# Notebook: a three-helix minibinder against a DUF385 domain protein

The target was a DUF385 domain-containing protein from a Nitrososphaerota archaeon; the sequence may be one domain of it.

Target sequence: MINPFQFLHINSTGWKSGKQHQIEIWFVQSNERYYIMSELRKQAHWVQNIIHNPRVSFTVNHTTFTGTARIIDQDKEPEVTAGISKLMSTKYGWNEGLIVELKSY

The site combined greasy and aromatic loop residues (Pro4, Phe5, Phe7, Trp26, Trp94) with a more polar strand, Lys19 to Ile25, and the charged or polar side chains of Glu39 and His45. The binder was a 94-residue minibinder that met this surface mainly through helices 3 and 4.

Starting design: DALRRRLRVFERYAREYAGEYDDEELQRALDGLVDAINDLAGVDEDSDEYEAKLRELQAAFHEFVEKLAEAAGLSDKEFIKKYLPLLRAFQAVQ

The two are predicted to dock like this:
């Protein structure tokens, strides 16, 4: 099974345009929540979108959820940060970026 | 402009890795990806066409990585390790 093509799709609302912005991104799952990373951190458009409107939809394994995106503060949640970074490193060999938690309603 | 620079970095990795193989299907997929990169680079992020061009890039990338994986004959983990710079570059243009 070729796994590098199994992406999470997340739709955010353009904070200036109001248009839907869909990206495809690597993810890990932990405690019934999904985690994605932005290497560009807050410079990424999708991160700016969720800062201004945290309501998102996301699709994984052909199932679409609605929920909220939350930026993880590594200083305030060091254990979550370390755990997700380890999962990313194990799955992809990469763990550089701003962690964003996706929680379904 | 930072997005155009990231698109050129992405293109450079795609060309470099595809160039390791003498594979016509991979070369056609590379051409499709380069076309999608140029199309996206040619529209403003604020334009009505931007999101559609991004989806075209995503589809072209899926075809490209499928052909690259076939040409390389790599397992999923081997593919991720070898082509990590390409995969990171793809995420950075979204």
């Amino acid at each position: 099974m070729i796994n590098p093509f199994q992406f999470l799709h997340i739709n955010s609302t353009g904070w200036k345009s109001g248009k839907q912005h869909q990206i495809e991104i690597w993810f890990v799952q932990s405690n019934e929540r999904y985690y994605i990373m932005s290497e560009l951190r807050k410079q990424a458009h999708w991160v700016q979108n969720i800062i201004h409107n945290p309501r998102v939809s996301f699709t994984v394994n052909h199932t679409t959820f609605t929920g909220t995106a939350r930026i993880i503060d590594q200083d305030k949640e060091p254990e979550v940060t370390a755990g997700i970074s380890k999962l990313m490193s194990t799955k992809y060999g990469w763990n550089e970026g701003l962690i964003v938690e996706l929680k379904s309603y | 402009d930072a997005l155009r620079r990231r698109l050129r970095v992405f293109e450079r990795y795609a060309r470099e890795y595809a160039g390791e193989y003498d594979d016509e299907e991979l070369q056609r997929a590379l051409d499709g990806l380069v076309d999608a990169i140029n199309d996206l680079a040619g529209v403003d992020e604020d334009s009505d066409e931007y999101e559609a061009k991004l989806r075209e890039l995503q589809a072209a990338f899926h075809e490209f990585v499928e052909k690259l994986a076939e040409a390389a004959g790599l397992s999923d983990k081997e593919f991720i390790k070898k082509y990590l710079p390409l995969l990171r570059a793809f995420q950075a243009v979204q």

All structures here are computed models, and every change in binding is a model's estimate from those predicted interfaces, not a measurement. Each candidate was compared with the template, the best design so far. Mutations entered the template only when predicted to improve it; otherwise it stayed unchanged.

## Helices 3 and 4 near the target's N-terminal loop

The first candidate carried E63V. Glu63, on the binder's helix 3, had no steady contact with the target. The predicted outcome of E63V was no real change in binding. Val63 made no steady contact either, which probably explains the result. Elsewhere, binder His62 settled against target Glu24, while Phe79 lost its packing on Pro4.

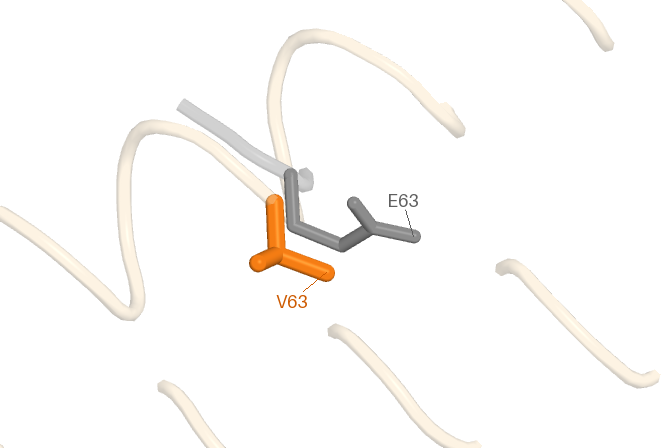
Close-up of E63V, with the old side chain in gray and the new one in orange; no target residue (blue) is close enough to be drawn. In every panel, a dashed line is a polar contact in that particular model; the text follows the consensus of the predictions, so the two can differ.

The next candidate carried D76E, one carbon longer with the same charge. Asp76, on helix 4, packed on target Ile2 and Asn3 and hydrogen-bonded to the backbone of Asn3. With D76E in place, the binder was predicted to match the template. Glu76 lost those contacts and came only marginally near Gln6. New packing by His62 on Glu24 and by Val65 on Pro4 may have made up the difference.

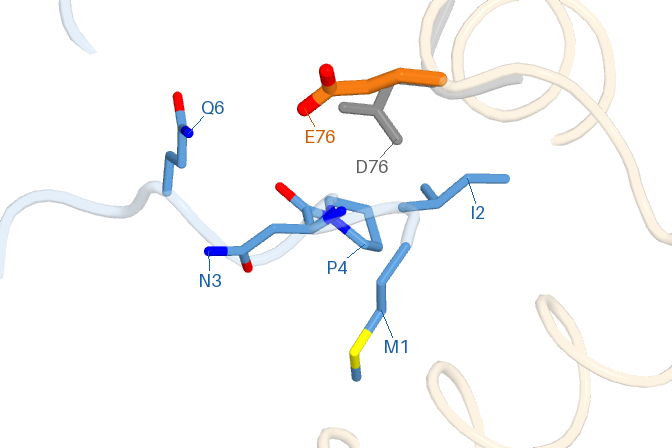
Close-up of D76E beside target residues Met1, Ile2, Asn3, Pro4 and Gln6.

## The target strand from Lys19 to Ile25

One candidate paired D48A with Q58F. Asp48, in a binder loop, formed a salt bridge with target Lys19. Gln58, on helix 3, hydrogen-bonded to the backbone of Gln22 and packed on Glu24. Relative to the template, the pair probably bound worse, by the model's estimate. Ala48 could not replace the salt bridge, whereas Phe58 packed on Gln22, Ile23 and Glu24. The lost charge pair is a plausible cause, but the two mutations were not separated.

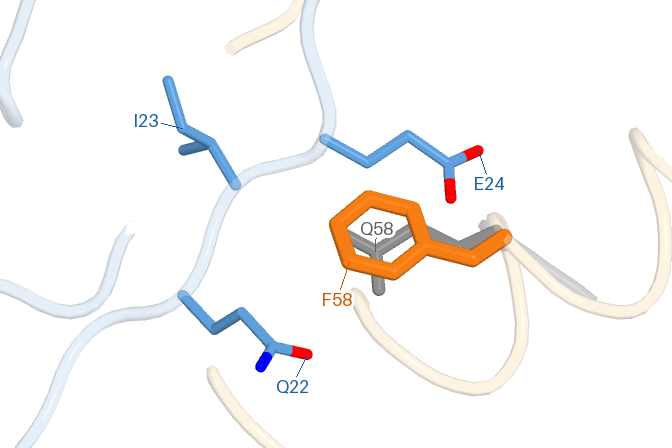
Close-up of Q58F beside target residues Gln22, Ile23 and Glu24.

Another candidate combined L54F and V65L, both on helix 3. Leu54 sat at the margin of target His21 and Gln22, and Val65 packed on Phe5. The predicted effect on binding was detrimental. Phe54 did pack on His21 and Ile23, and Leu65 kept Phe5, but Asp76 lost Ile2 and Phe90 lost Phe7. The added bulk may have disturbed these neighbors; which mutation was responsible is unknown.

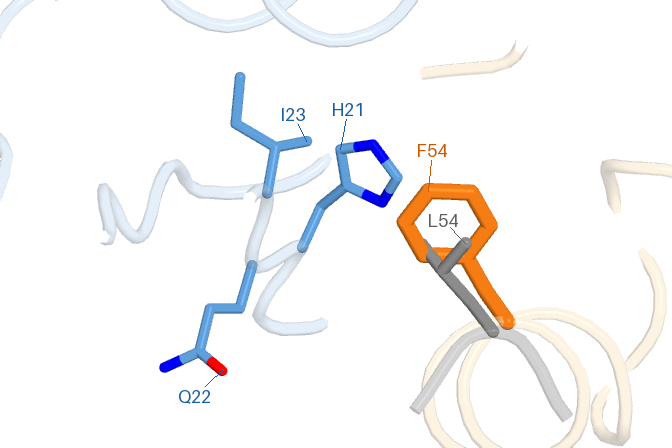
Close-up of L54F beside target residues His21, Gln22 and Ile23.

F90Y added a hydroxyl to an aromatic ring on helix 4. Phe90 packed on target Phe7. Carrying F90Y, the binder was predicted to attach to the target more firmly, and the mutation entered the template. Tyr90 kept Phe7 while also packing on and hydrogen-bonding to Glu24, and His62 now packed on Glu24 too. The likely benefit was a polar group facing a charged residue, with no loss of aromatic contact.

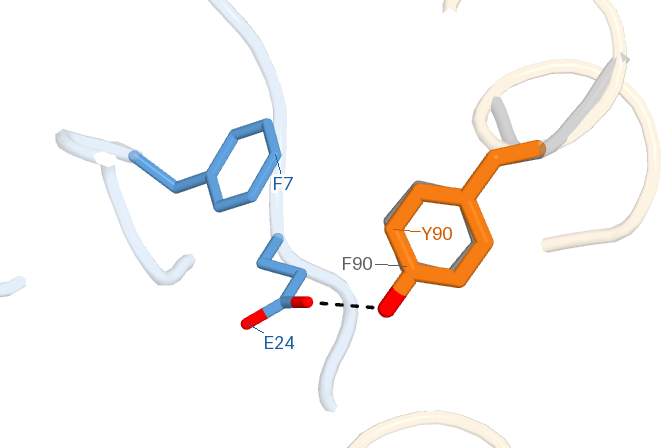
Close-up of F90Y beside target residues Phe7 and Glu24.

## Polar and charged contacts: His45, Glu24 and Glu39

E45Q removed a negative charge from a binder loop. Glu45 hydrogen-bonded to target His45 and packed on it. The predicted outcome of E45Q was no real change in binding to the target. Gln45 kept only a marginal contact with His45, so the original interaction probably contributed little.

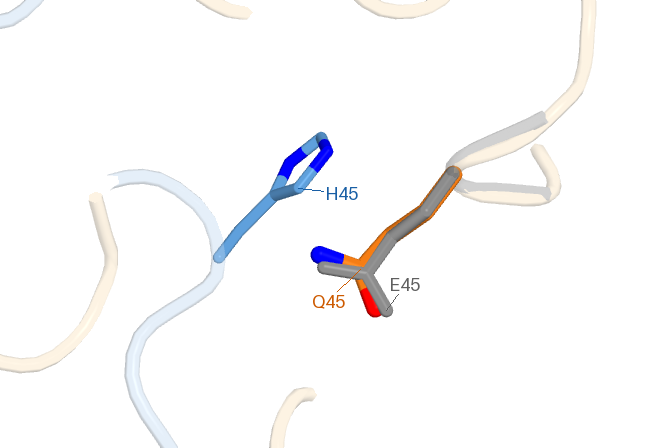
Close-up of E45Q beside target residue His45.

H62F and F79L were tried together. His62, on helix 3, hydrogen-bonded to target Glu24 and packed on it; Phe79, on helix 4, packed on Pro4 and Phe5. With both in place, the binder was predicted to underperform the template. Phe62 turned to Asn3, Leu79 kept only Pro4, and Phe61 gained packing on Phe7. A phenyl ring cannot hydrogen-bond to Glu24 as histidine did, which may account for the loss, though F79L could have contributed.

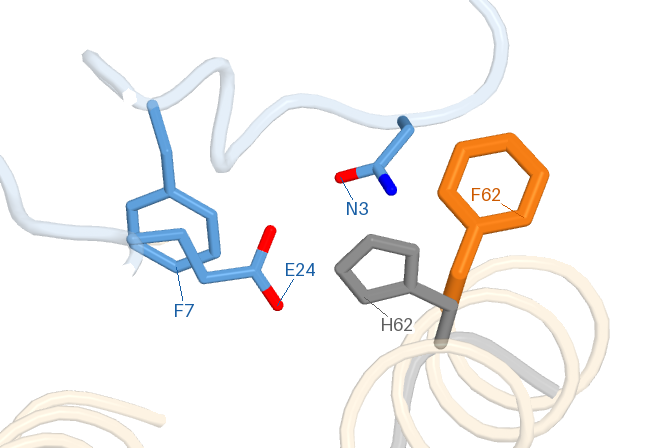
Close-up of H62F beside target residues Asn3, Phe7 and Glu24.

R88F replaced a charged helix 4 side chain with an aromatic one. Arg88 formed a salt bridge with target Glu39 and packed on Trp94. Relative to the template, R88F probably bound far worse, according to the model. Phe88 still packed on Trp94, so the missing charge pair with Glu39 is the likeliest reason.

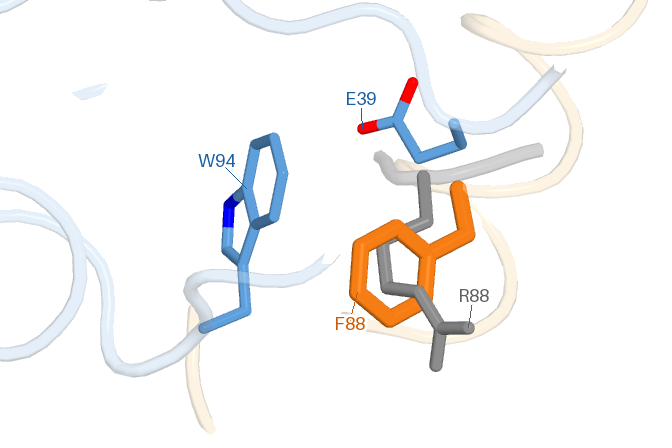
Close-up of R88F beside target residues Glu39 and Trp94.

## The aromatic surface around Phe5, Trp26 and Trp94

Q91I exchanged a polar helix 4 side chain for a branched, greasy one. Gln91 packed on target Ile25 and Trp26 and hydrogen-bonded to the backbone of Trp26. The predicted effect of Q91I on binding was neutral. Ile91 kept the packing but lost the hydrogen bond, and Gln58 no longer packed on Glu24. A better match to a greasy surface may have offset the lost polar contact.

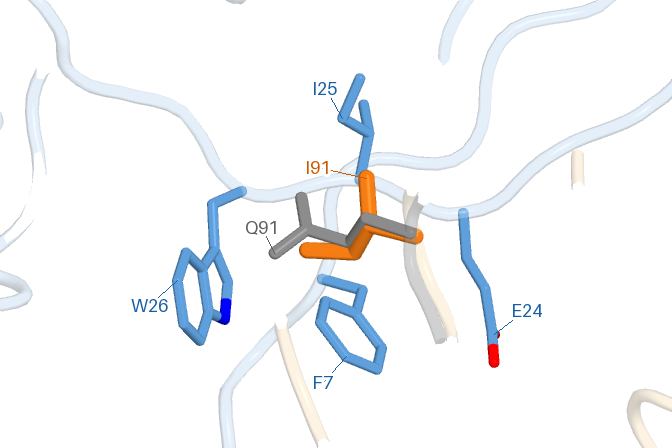
Close-up of Q91I beside target residues Phe7, Glu24, Ile25 and Trp26.

The next pair was Q58F with L87G. Gln58 still held the backbone of target Gln22 and packed on Glu24; Leu87, on helix 4, packed on Trp26. Carrying both, the binder was predicted to attach with equal firmness. Phe58 packed on Gln22, Ile23 and Glu24, while Gly87, lacking a side chain, was left at the edge of Phe5 and Trp26. The Gln94 backbone hydrogen bond to His21 disappeared, but Phe61 gained Phe5 and Phe7, and Ala69 gained Pro4. Gains and losses may have balanced.

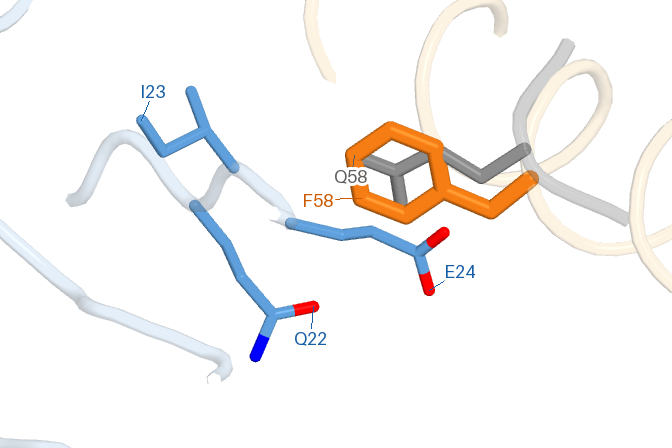
Close-up of Q58F beside target residues Gln22, Ile23 and Glu24.

A69M placed a long, greasy side chain on helix 3, where Ala69 had no steady target contact. The predicted outcome of A69M was no real change in binding. Met69 packed on target Pro4 and Phe5, while Glu45 lost its packing on His45. The contacts do not clearly explain why the added packing brought no benefit.

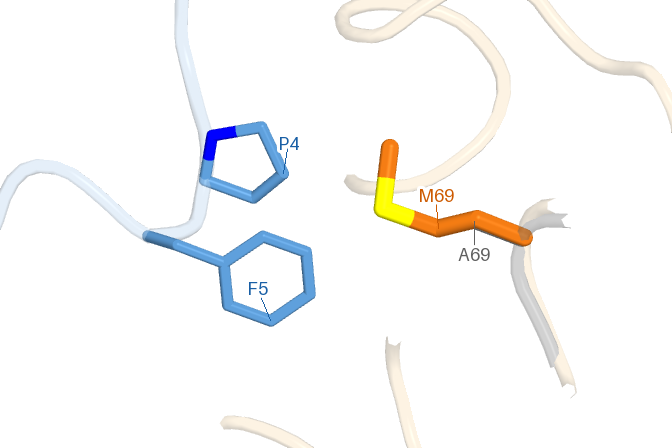
Close-up of A69M beside target residues Pro4 and Phe5.

F79L and L84A both trimmed helix 4. Phe79 packed on target Pro4 and Phe5, and Leu84 on Trp26 and Trp94. With the pair in place, the binder was predicted to match the template. Leu79 kept Phe5, but Ala84 had only marginal contact with Trp26 and Tyr92. Glu45 lost its hydrogen bond to His45, and Gln58 its packing on Glu24. New packing by Phe61 on Phe7 and by Arg88 on Trp26 may have compensated.

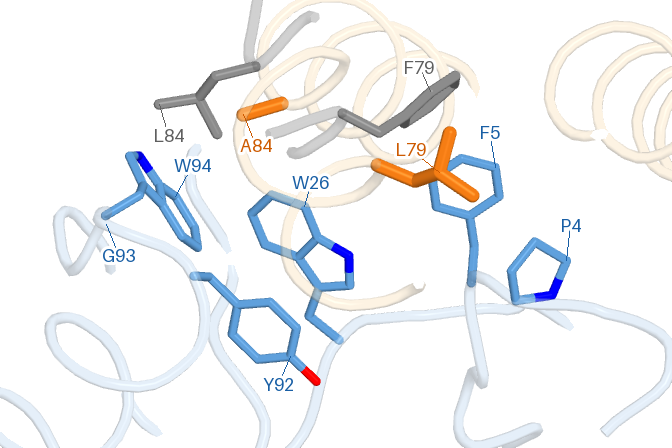
Close-up of L84A and F79L beside target residues Pro4, Phe5, Trp26, Tyr92, Gly93 and Trp94.

L87M and Q91L came next, again on helix 4. Leu87 packed on target Trp26; Gln91 packed on Ile25 and Trp26 and hydrogen-bonded to the backbone of Trp26. Relative to the template, the pair probably bound better, as modelled, and both mutations were carried forward. Met87 reached Phe5, Phe7 and Trp26, and Leu91 kept its packing without the hydrogen bond. Glu45's hydrogen bond to His45 and Tyr90's packing on Phe7 were lost. Broader greasy contact is the likely benefit, but the two contributions cannot be separated.

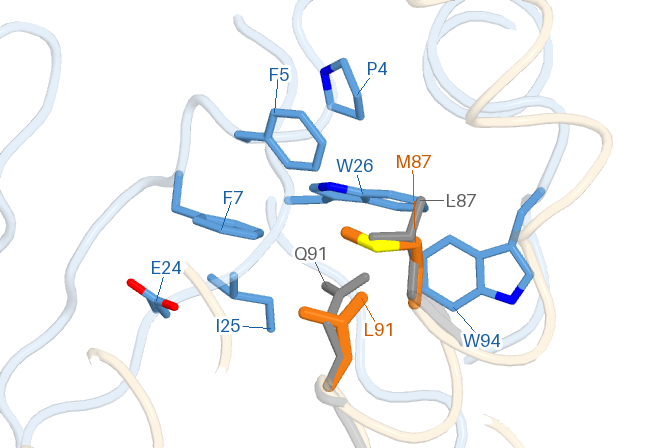
Close-up of Q91L and L87M beside target residues Pro4, Phe5, Phe7, Glu24, Ile25, Trp26 and Trp94.

## From the N-terminal loop back to the strand

E63V and D76E now appeared together. Glu63 still had no steady target contact, and Asp76 packed on target Pro4. The predicted effect on binding was neutral. Val63 remained without contact, while Glu76 packed on Met1, Ile2 and Asn3 and hydrogen-bonded to the backbone of Asn3. These extra contacts evidently added little in the model.

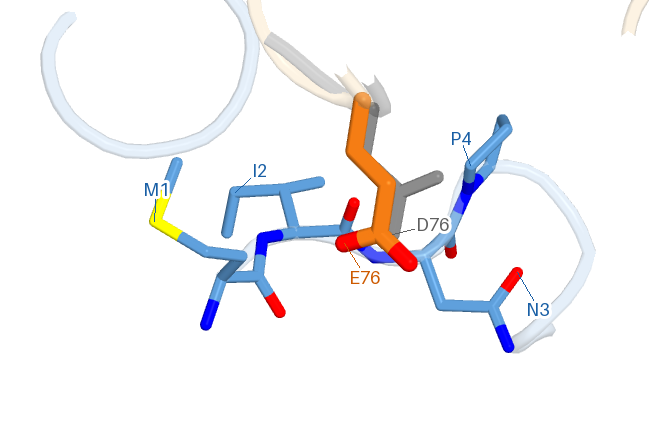
Close-up of D76E beside target residues Met1, Ile2, Asn3 and Pro4.

R6Q was paired with L84Y. Arg6, on helix 1, packed on target Leu40, and Leu84 packed on Trp26 and Trp94. Carrying both, the binder was predicted to attach far less firmly. Gln6 and Tyr84 kept their predecessors' packing, and Tyr50 gained His45. However, Gln58 lost Glu24, Ile80 lost Tyr92 and Met87 lost Phe7. Tyrosine's larger size may have disturbed the surrounding fit, though R6Q cannot be excluded as a cause.

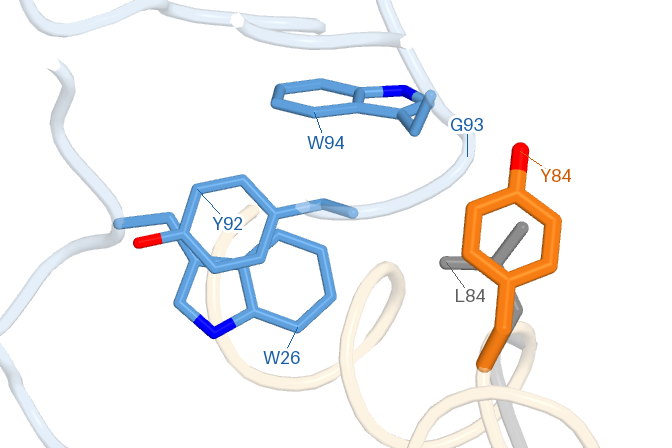
Close-up of L84Y beside target residues Trp26, Tyr92, Gly93 and Trp94.

L54S and R55Y changed neighboring positions on helix 3. Leu54 lay at the margin of target His21, Gln22 and Ile23, and Arg55 hydrogen-bonded to Gln22. The predicted outcome was no real change in binding. Ser54 stayed marginal, and Tyr55 packed on Gln22 instead. Hydrogen bonds were reshuffled: Glu45 regained His45, Glu51 gained the backbone of Gln22, and Gln58 switched from that backbone to the Gln22 side chain, while Gln94's backbone lost His21. This exchange may explain the balance.

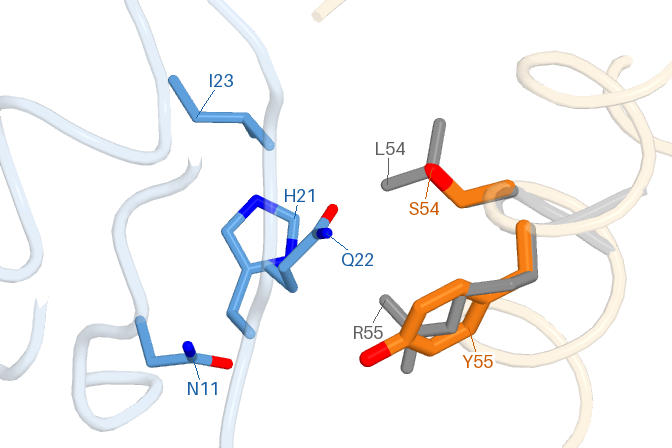
Close-up of R55Y and L54S beside target residues Asn11, His21, Gln22 and Ile23.

V65A shortened a greasy side chain on helix 3. Val65 packed on target Phe5. With V65A in place, the binder was predicted to match the template. Ala65 still packed on Phe5, which may be why the smaller side chain sufficed, even though Gln58 lost its hydrogen bond to the backbone of Gln22.

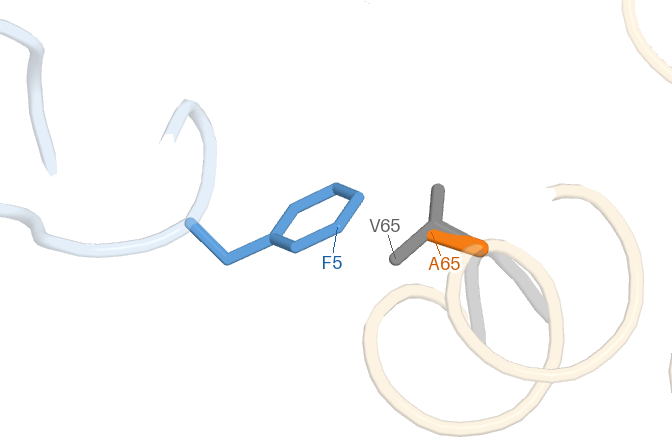
Close-up of V65A beside target residue Phe5.

## The final design

The best design was the template carrying F90Y, L87M and Q91L. It was predicted to bind far better than the starting design, and its modelled interface was confident.

Final sequence: DALRRRLRVFERYAREYAGEYDDEELQRALDGLVDAINDLAGVDEDSDEYEAKLRELQAAFHEFVEKLAEAAGLSDKEFIKKYLPLMRAYLAVQ

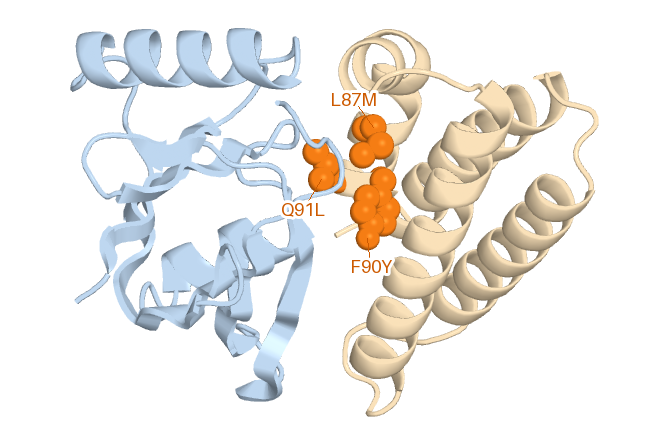
The whole final complex, with the target in pale blue, the binder in pale orange and the side chains that differ from the start as orange spheres.

## What this target wants from a binder

The predictions favored a helix 4 that combines greasy packing with well-placed polar groups. Position 88 wants arginine, to pair with target Glu39 while resting on Trp94; an aromatic replacement kept the packing but was predicted to be far worse. Position 90 favors tyrosine, which offers both a ring and a hydrogen bond to Glu24.

Methionine at 87 and leucine at 91 were favored as a pair against Phe5, Phe7, Ile25 and Trp26. Isoleucine at 91 alone was neutral, so greasiness there is tolerated but was not shown to be sufficient. Leucine at 84 suits the Trp26 and Trp94 surface. Tyrosine there is best avoided, with the caution that it was tested only alongside R6Q; alanine was tolerated alongside F79L.

On the polar side, keeping His62 near Glu24 and Asp48 near Lys19 is prudent. Their replacements were predicted to be worse only within pairs, but the partner mutations, F79L and Q58F, were each neutral in other combinations. Added bulk at 54 and 65 together was also unfavorable, while alanine at 65 was neutral.

Positions 45, 63, 69 and 76 tolerated the changes tried. Extra contacts at 69 and 76 brought no predicted gain, so contact alone is a poor guide here: the predictions favor preserving the key charge pairs and improving the fit to the aromatic surface.